The target is tumor necrosis factor from Latimeria chalumnae.

Target sequence: FFLCEEGNPEAQKQTSNKSQKSAAHLVGETNADGKLIWVGDVDHAFLRTMKLVNNSLVIPEDGLYFVYSQVVFRGSSCPYTLLTHEILRFSDSYPVEVPLLSASKSICSIETGSHHHQHRPHHWHKSIYQGAVFSFNRGDKLSTLTEHVSLLDLEQGKTFFGAFAL

Starting minibinder sequence: NEAVLRAVAAIAAYYRNYKDEMDEEDKKEIKAFLRQLKSVVEQMKEDDPDSKALDEALQILDELLS

Co-folded model of the target and the binder:
Amino acid sequence: FFLCEEGNPEAQKQTSNKSQKSAAHLVGETNADGKLIWVGDVDHAFLRTMKLVNNSLVIPEDGLYFVYSQVVFRGSSCPYTLLTHEILRFSDSYPVEVPLLSASKSICSIETGSHHHQHRPHHWHKSIYQGAVFSFNRGDKLSTLTEHVSLLDLEQGKTFFGAFAL
Amino acid sequence: NEAVLRAVAAIAAYYRNYKDEMDEEDKKEIKAFLRQLKSVVEQMKEDDPDSKALDEALQILDELLS
């Protein structure tokens, strides 16, 4: 650990207290069961003051946080289903996972009322980018729920999940 | 604010590494996300106007959005 940050970092500069804000930027991988897991120790991924416990980010202090995630789906045929990605919160005061942000995308669309013929691509990519500011309490846990994990493009850095304190 | 800069730099590395693989719609969406991120950092800068780290984060975001 940092040695002795000696306990008085705030004595150094008043503005440096603001630079001690917590943050994390995680990248996605799959485990042996084919589930999406977040990792914080490869490439540009990191954790500062936030902890990753049971695939959830743990909020270390009450406050406002920007929470964000991005996933890329890809495939070689039309899935004919919604591709869904959600960011969830779990709190001690309301101990169920509650969606904070949810987005769905469809790859295949059908032209209606038109004789216009559009060809669907053989190979497709679709991204979901989500972010917003939320107020959290210490101990709140942030996680994600992603449908169709087998369609995620987990090439390094393409799928990420993070937060930082304001 | 160093942690915020580090998060912005990670997102910038993603964009720089993969922008040539993005189609027009995907570029449009990530730029909308980057504008949202810039707005958040600008709000933080109002509360900490002397922060060098936030200035660097905004400089990165301006470069990506240019």
């Amino acid at each position: 650990f940092f040695l002795c940050e000696e306990g008085n970092p705030e004595a150094q500069k008043q503005t440096s207290n603001k630079s001690q804000k917590s943050a994390a930027h995680l990248v996605g991988e799959t485990n042996a069961d084919g589930k999406l897991i977040w990792v914080g120790d490869v490439d540009h991924a990191f954790l500062r003051t936030m902890k990753l416990v049971n695939n959830s980010l743990v909020i270390p202090e009450d406050g406002l946080y920007f929470v964000y995630s991005q996933v890329v789906f890809r495939g070689s045929s039309c899935p004919y289903t919604l591709l869904t990605h959600e960011i969830l919160r779990f709190s001690d005061s309301y101990p169920v996972e509650v969606p904070l942000l949810s987005a769905s995308k469809s790859i295949c669309s059908i032209e209606t009322g038109s004789h216009h013929h559009q060809h669907r691509p053989h190979h497709w990519h679709k991204s979901i980018y989500q972010g917003a500011v939320f107020s959290f309490n210490r101990g709140d846990k942030l996680s994600t729920l992603t449908e169709h994990v087998s369609l995620l493009d987990l090439e390094q850095g393409k799928t990420f999940f993070g937060a930082f304190a304001l | 604010n160093e942690a915020v800069l580090r998060a912005v730099a990670a997102i910038a590395a993603y964009y720089r590494n993969y922008k040539d693989e993005m189609d027009e719609e995907d570029k449009k969406e990530i730029k909308a996300f980057l504008r949202q991120l810039k707005s958040v950092v600008e709000q933080m800068k109002e509360d900490d106007p002397d922060s060098k780290a936030l200035d660097e984060a905004l400089q990165i975001l301006d470069e990506l959005l240019s």

Every structure and binding outcome here is a computed prediction, and none has been measured in an assay.

The first variant is F33Q. The binder's Phe33, on its second helix, rests against the target's Phe66, Tyr68 and Tyr129. In the prediction, this change seems to hurt badly. Gln33 stays against Tyr129 and hydrogen-bonds to its backbone, but gives up the other rings, while the binder's first helix loses contacts with the target's His44, Phe46 and Arg48. A polar amide is probably a poor replacement for a ring among aromatic neighbors. The starting sequence remains the best design so far.

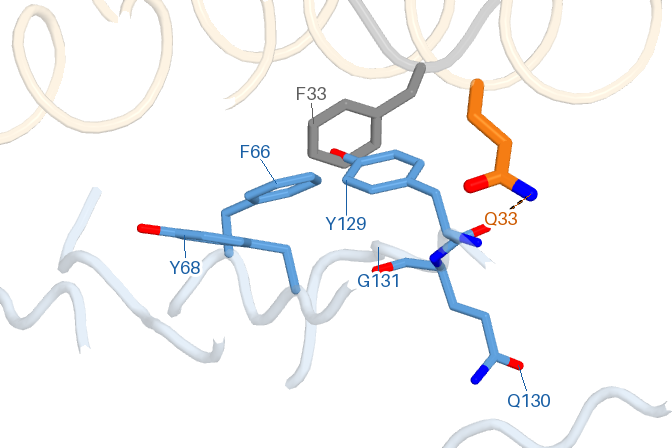
F33Q is shown with the old side chain in gray, the new one in orange, and target residues including Phe66, Tyr68 and Tyr129 in blue. Dashes in these pictures mark polar contacts in a single prediction; the text counts only contacts that most of the models share.

Next comes A10L, on the first helix, where the binder's Ala10 touches the target's His25. For binding to the target, A10L is predicted to be neutral, and it is not kept. Leu10 reaches both His25 and His44, but the binder's Ala13 loses His44 and its Tyr14 loses a hydrogen bond to the target's Gln70. There appears to be room for a larger side chain, with gains and losses roughly cancelling.

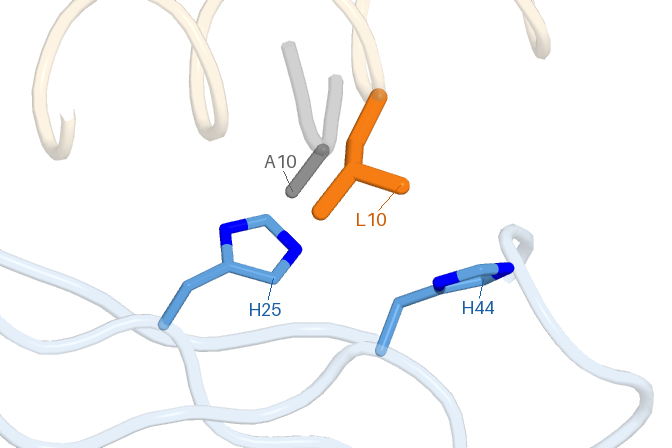
A10L is shown with the target's His25 and His44.

N1E/F33Q combines the substitution at Phe33, beside the target's Phe66, Tyr68 and Tyr129, with one at the binder's Asn1, which only grazes the target's Lys21. Per the model, the pair probably impairs recognition severely. Glu1 is just as peripheral, and Gln33 again retains only Tyr129. Since F33Q alone produces a large drop, the missing ring could account for this result.

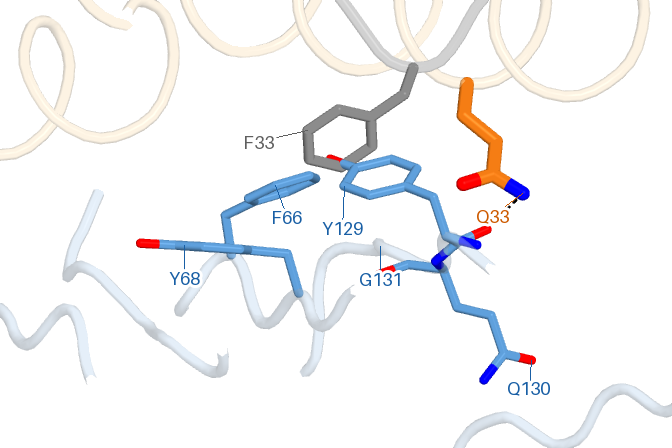
F33Q is shown with the target's Phe66, Tyr68, Tyr129, Gln130 and Gly131.

V4R/R6A alters the start of the first helix. The binder's Val4 lies against the target's Phe164, and its Arg6 lies against Phe46, near the like-charged Arg48. The change seems to hurt modelled binding considerably. Arg4 keeps Phe164 and hydrogen-bonds to the backbone of the target's Ala165, but Ala6 hardly reaches Phe46, and the binder's Tyr14 loses its hydrogen bond to Gln70 and its contact with Phe160. Placing a charge on one hydrophobic surface or uncovering another could each be costly.

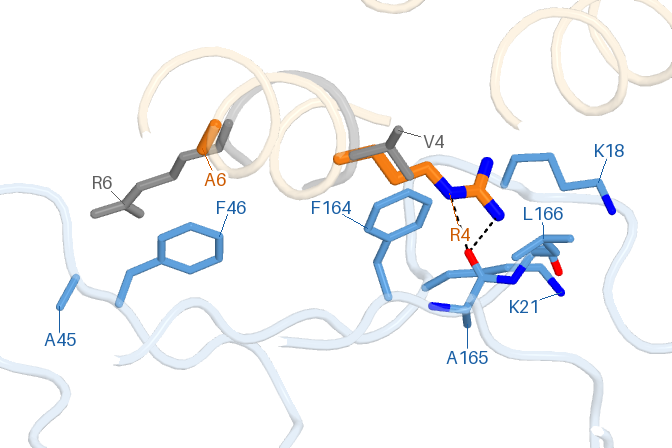
V4R and R6A are shown with target residues including Phe46, Phe164 and Ala165.

In I11F/Y18P, both positions are on the first helix: Ile11 contacts the target's Tyr68 and Phe160, and Tyr18 contacts its Lys158. For binding, this pair is predicted to be highly detrimental. Phe11 keeps only Phe160, Pro18 makes no lasting contact, and the helix loses its hold on the target's His44. The bulkier ring may fit poorly, and proline, which cannot donate a backbone hydrogen bond, may distort the helix. The two effects cannot be separated here.

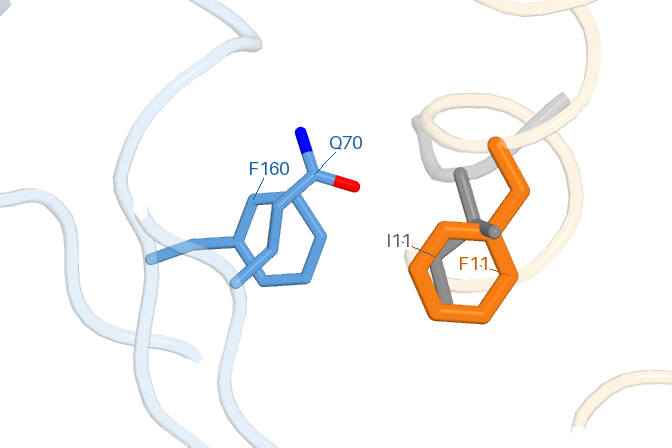
I11F is shown with the target's Gln70 and Phe160, with the old binder laid onto the new pose.

E29Y replaces a second-helix glutamate that forms a salt bridge with the target's Lys105 and leans on its Tyr129. Per the model, E29Y probably impairs recognition. Tyr29 touches both residues, and its backbone hydrogen-bonds to Tyr129, but the salt bridge is gone. This suggests that an opposite charge serves Lys105 better than a neutral ring does.

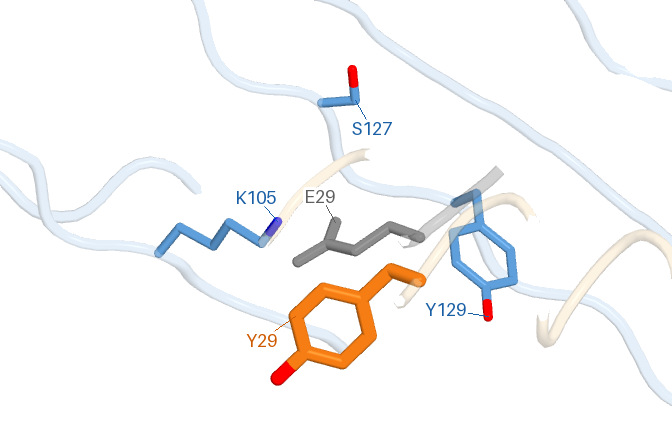
E29Y is shown with the target's Lys105, Ser127 and Tyr129.

I11L/D47P changes the binder's Ile11, which meets the target's Tyr68 and Phe160, and Asp47, a second-helix residue with no persistent target contact. In the prediction, the change seems to hurt a great deal. The binder shifts on the target, and Leu11 ends up against Tyr129 instead of its former partners. Leucine branches differently from isoleucine and may not fit the same space, although a proline disturbing the second helix could equally be responsible.

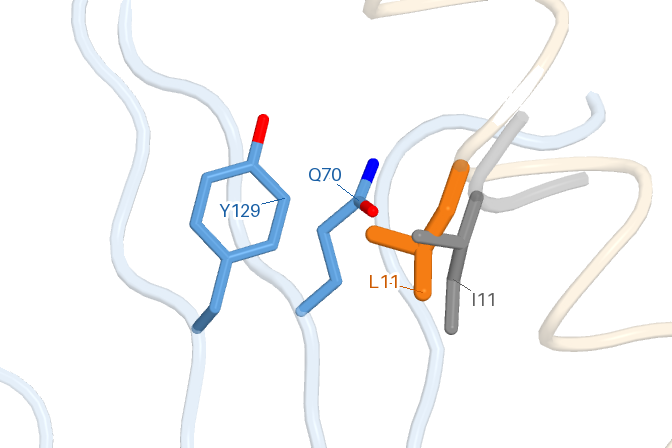
I11L is shown with the target's Gln70 and Tyr129, with the old binder laid onto the new pose.

E21I/E29K replaces the binder's Glu21 and Glu29, which form salt bridges with the target's Lys158 and Lys105, respectively. For binding, the combination is expected to be strongly detrimental. Ile21 has no stable partner on the target, and Lys29, though still against Tyr129, puts a positive charge near Lys105. Lost attraction and added repulsion are the likely causes, in unknown proportions.

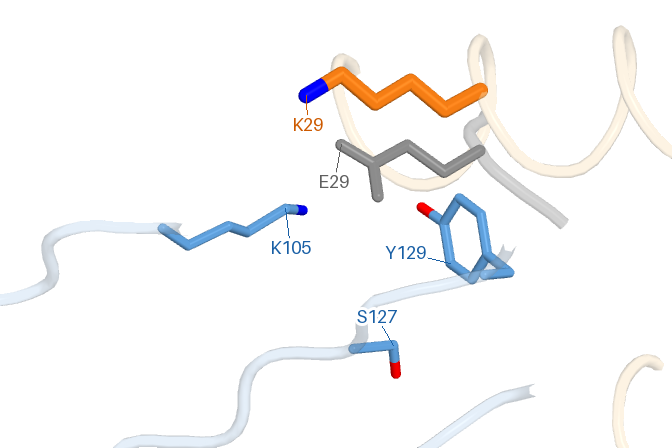
E29K is shown with the target's Lys105, Ser127 and Tyr129.

A10M/F33L alters the binder's Ala10, next to the target's His25, and Phe33, next to its Phe66, Tyr68 and Tyr129. Per the model, it probably impairs recognition greatly. Met10 keeps His25, while Leu33 touches Tyr129 and Gly131 but misses Phe66 and Tyr68. The resemblance to F33Q hints that position 33 needs the size and flat shape of a ring as well as hydrophobicity, though Met10 may contribute to the drop.

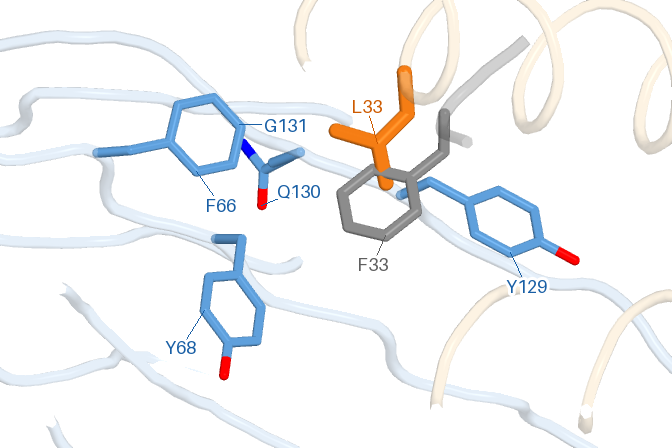
F33L is shown with the target's Phe66, Tyr68, Tyr129, Gln130 and Gly131.

Q43I/D47K changes Gln43 and Asp47, late in the binder's second helix, neither of which is in regular contact with the target. The change seems to help predicted binding, and this variant becomes the best design so far. Ile43 and Lys47 also stay clear of the target, so contacts do not explain the gain. An effect on the binder's own helix or overall charge is possible, and neither substitution can be credited alone.

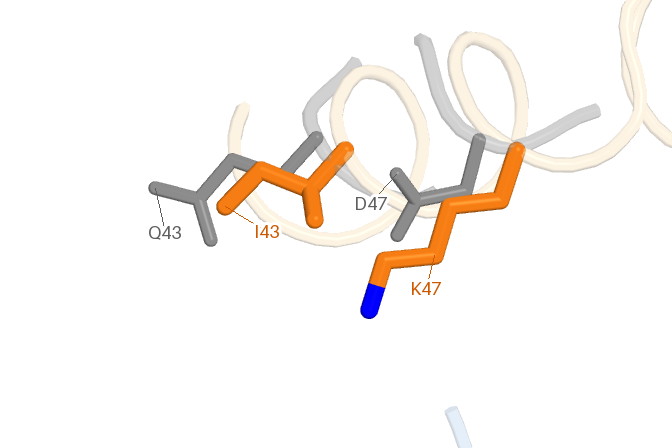
Q43I and D47K are shown, with no target residue close enough to be drawn.

N1E is now tried by itself on that design, in which the backbone of the binder's Asn1 hydrogen-bonds to the backbone of the target's Ser19. For binding, N1E is predicted to be detrimental, and Asn1 stays. Glu1 merely brushes Ser19 and Lys21, and further along the helix Ala13 loses the target's His44 and Tyr14 its Phe160. Glutamate has the same backbone groups as asparagine, so the lost bond probably reflects a repositioned chain end.

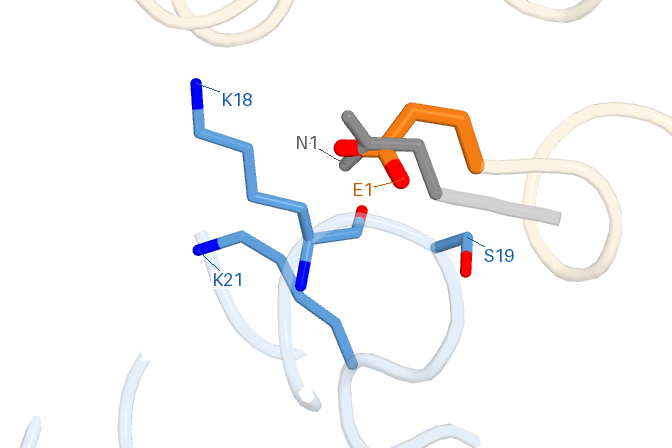
N1E is shown with the target's Lys18, Ser19 and Lys21.

A7M/A13Y enlarges first-helix residues: Ala7, which touches the target's Phe46, and Ala13, which touches its His44. Per the model, this probably impairs recognition by a wide margin. Met7 reaches the target's Phe66, Tyr68 and Phe164, but Tyr13 finds no steady partner, and the binder's Ala3 and Ala10 lose Arg48 and His25, respectively. The added bulk at one or both positions may keep the helix from lying as it did.

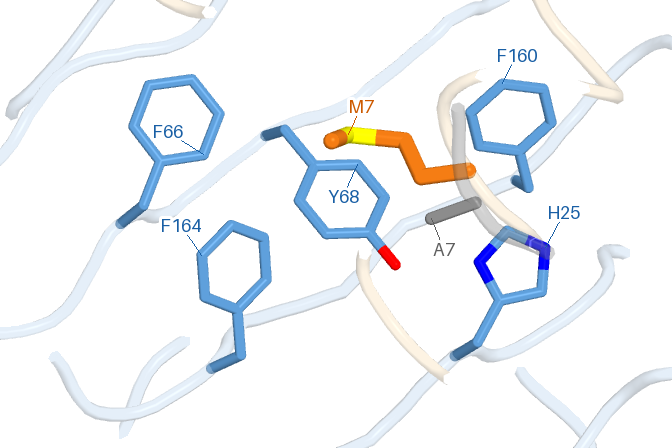
A7M is shown with target residues including Phe66, Tyr68 and Phe164, with the old binder laid onto the new pose.

I30Y replaces a second-helix isoleucine that sits against the target's Tyr129. In the prediction, the change seems to help, and it joins Q43I/D47K in the best design so far. Tyr30 keeps the same partner, while the binder's Ala3 gains Phe46. The binder's Tyr14 now packs against Val72 and Tyr129, giving up Phe160 and its hydrogen bond to Gln70. The broader ring may suit the aromatic Tyr129 and help the neighboring helix settle.

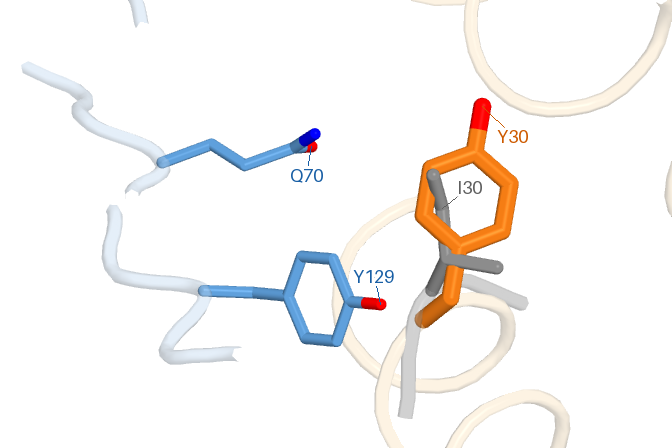
I30Y is shown with the target's Gln70 and Tyr129.

R6L returns to the binder's Arg6, which lies against the target's Phe46 and close to its Arg48. For binding, R6L is predicted to be neutral, so arginine is retained. Leu6 preserves the Phe46 contact and removes the pairing of like charges. That repulsion therefore seems to cost little, and covering Phe46 may matter more than the charge at this position.

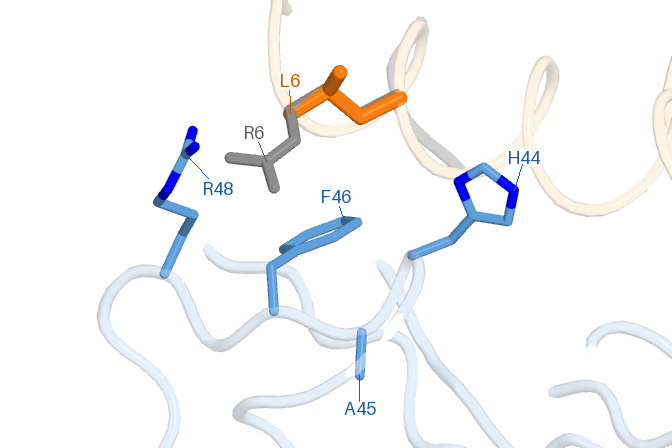
R6L is shown with the target's His44, Ala45, Phe46 and Arg48.

E29D/L37Y shortens the binder's Glu29, partner of the target's Lys105 and Tyr129, and enlarges Leu37, which rests on its Phe66 and Phe164. Per the model, the pair probably impairs recognition sharply. Asp29 keeps the salt bridge and Tyr37 adds Tyr68, but the binder's Ile11 loses Tyr68 and its Tyr14 loses Tyr129. Tyr37 may be crowding the first helix out of place, though the shorter reach of aspartate cannot be excluded.

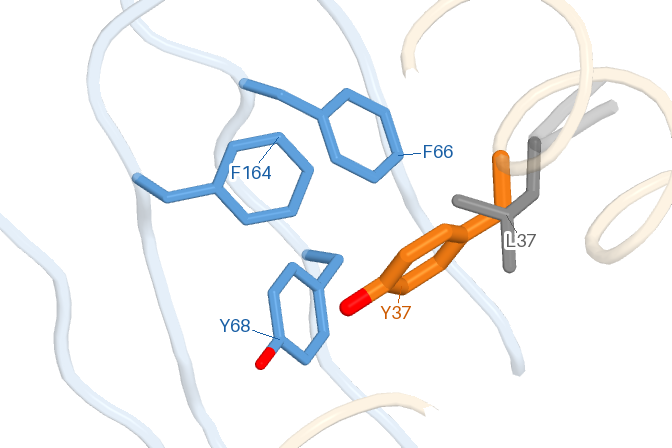
L37Y is shown with the target's Phe66, Tyr68 and Phe164.

F33R replaces the binder's Phe33, which in the best design so far touches the target's Phe66, Tyr68, Tyr129 and Gln130. The change seems to hurt modelled binding severely. Arg33 keeps only Tyr129, and the binder's Tyr14 loses its hydrogen bond to that residue. Like glutamine and leucine, arginine fails to hold Phe66 and Tyr68, which supports the inference that this site favors an aromatic ring.

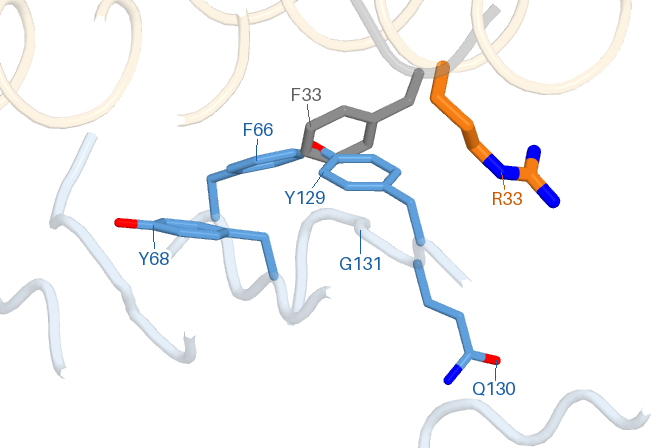
F33R is shown with the target's Phe66, Tyr68, Tyr129, Gln130 and Gly131.

Q36M alters a second-helix glutamine that contacts the target's Phe66 and hydrogen-bonds to the backbone of its Gly131. For binding, Q36M is predicted to be neutral, and it is not carried forward. Met36 lies against both residues, and the binder's Phe33 also reaches Gly131. The extra nonpolar contact plausibly makes up for the missing hydrogen bond.

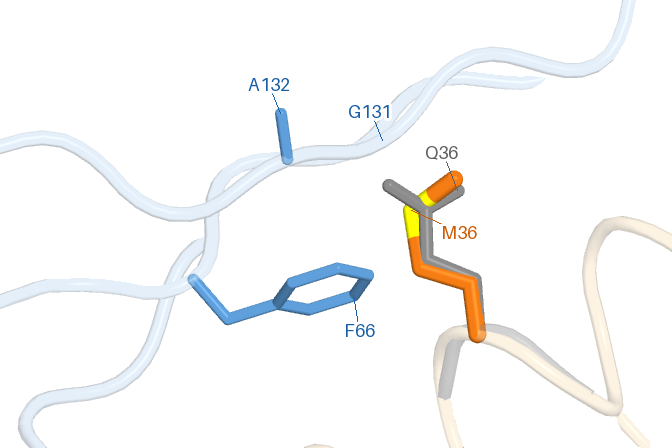
Q36M is shown with the target's Phe66, Gly131 and Ala132.

The best design overall carries I30Y/Q43I/D47K. It is predicted to bind far better than the starting design, and its interface is modelled with confidence.

Final sequence: NEAVLRAVAAIAAYYRNYKDEMDEEDKKEYKAFLRQLKSVVEIMKEKDPDSKALDEALQILDELLS

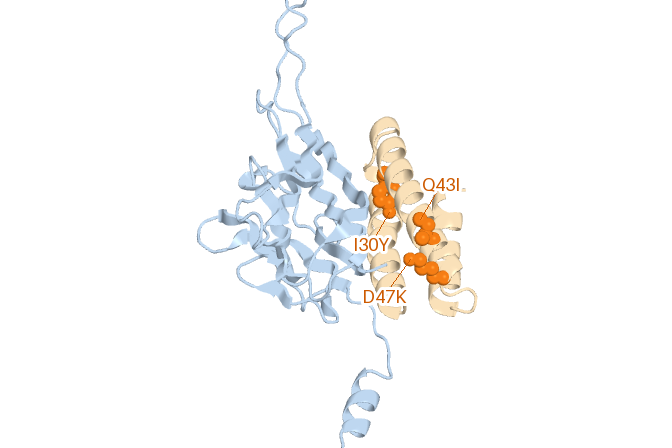
The final complex is shown with the target in pale blue, the binder in pale orange, and the side chains that differ from the start as orange spheres.

The predictions favor a binder whose helices cover the target's strand residues Phe66, Tyr68, Tyr129, Phe160 and Phe164 with well-fitted hydrophobic side chains. The clearest preference is for Phe at binder position 33, and Tyr is preferred to Ile at position 30, beside Tyr129. The binder's Val4, Ile11, Leu37, Val40 and Met44 supply aliphatic packing, and its Tyr14 and Tyr18 add aromatic contacts and hydrogen bonds, although none of these is tested alone.

Around that surface, the predictions favor acidic residues at binder positions 21 and 29, facing the target's Lys158 and Lys105, with firmer evidence for position 29. They also favor keeping Asn1 and the Ile43/Lys47 pair, whose benefit remains unexplained. There is latitude at position 6 for Arg or Leu, at 10 for Ala or Leu, and at 36 for Gln or Met.

The predictions argue most clearly against replacing Phe33 with a nonaromatic residue or removing the negative charge at position 29. From combined substitutions, they also caution against proline within the helices and extra bulk at binder positions 7, 11, 13 and 37, where any new contacts come with the loss of established ones.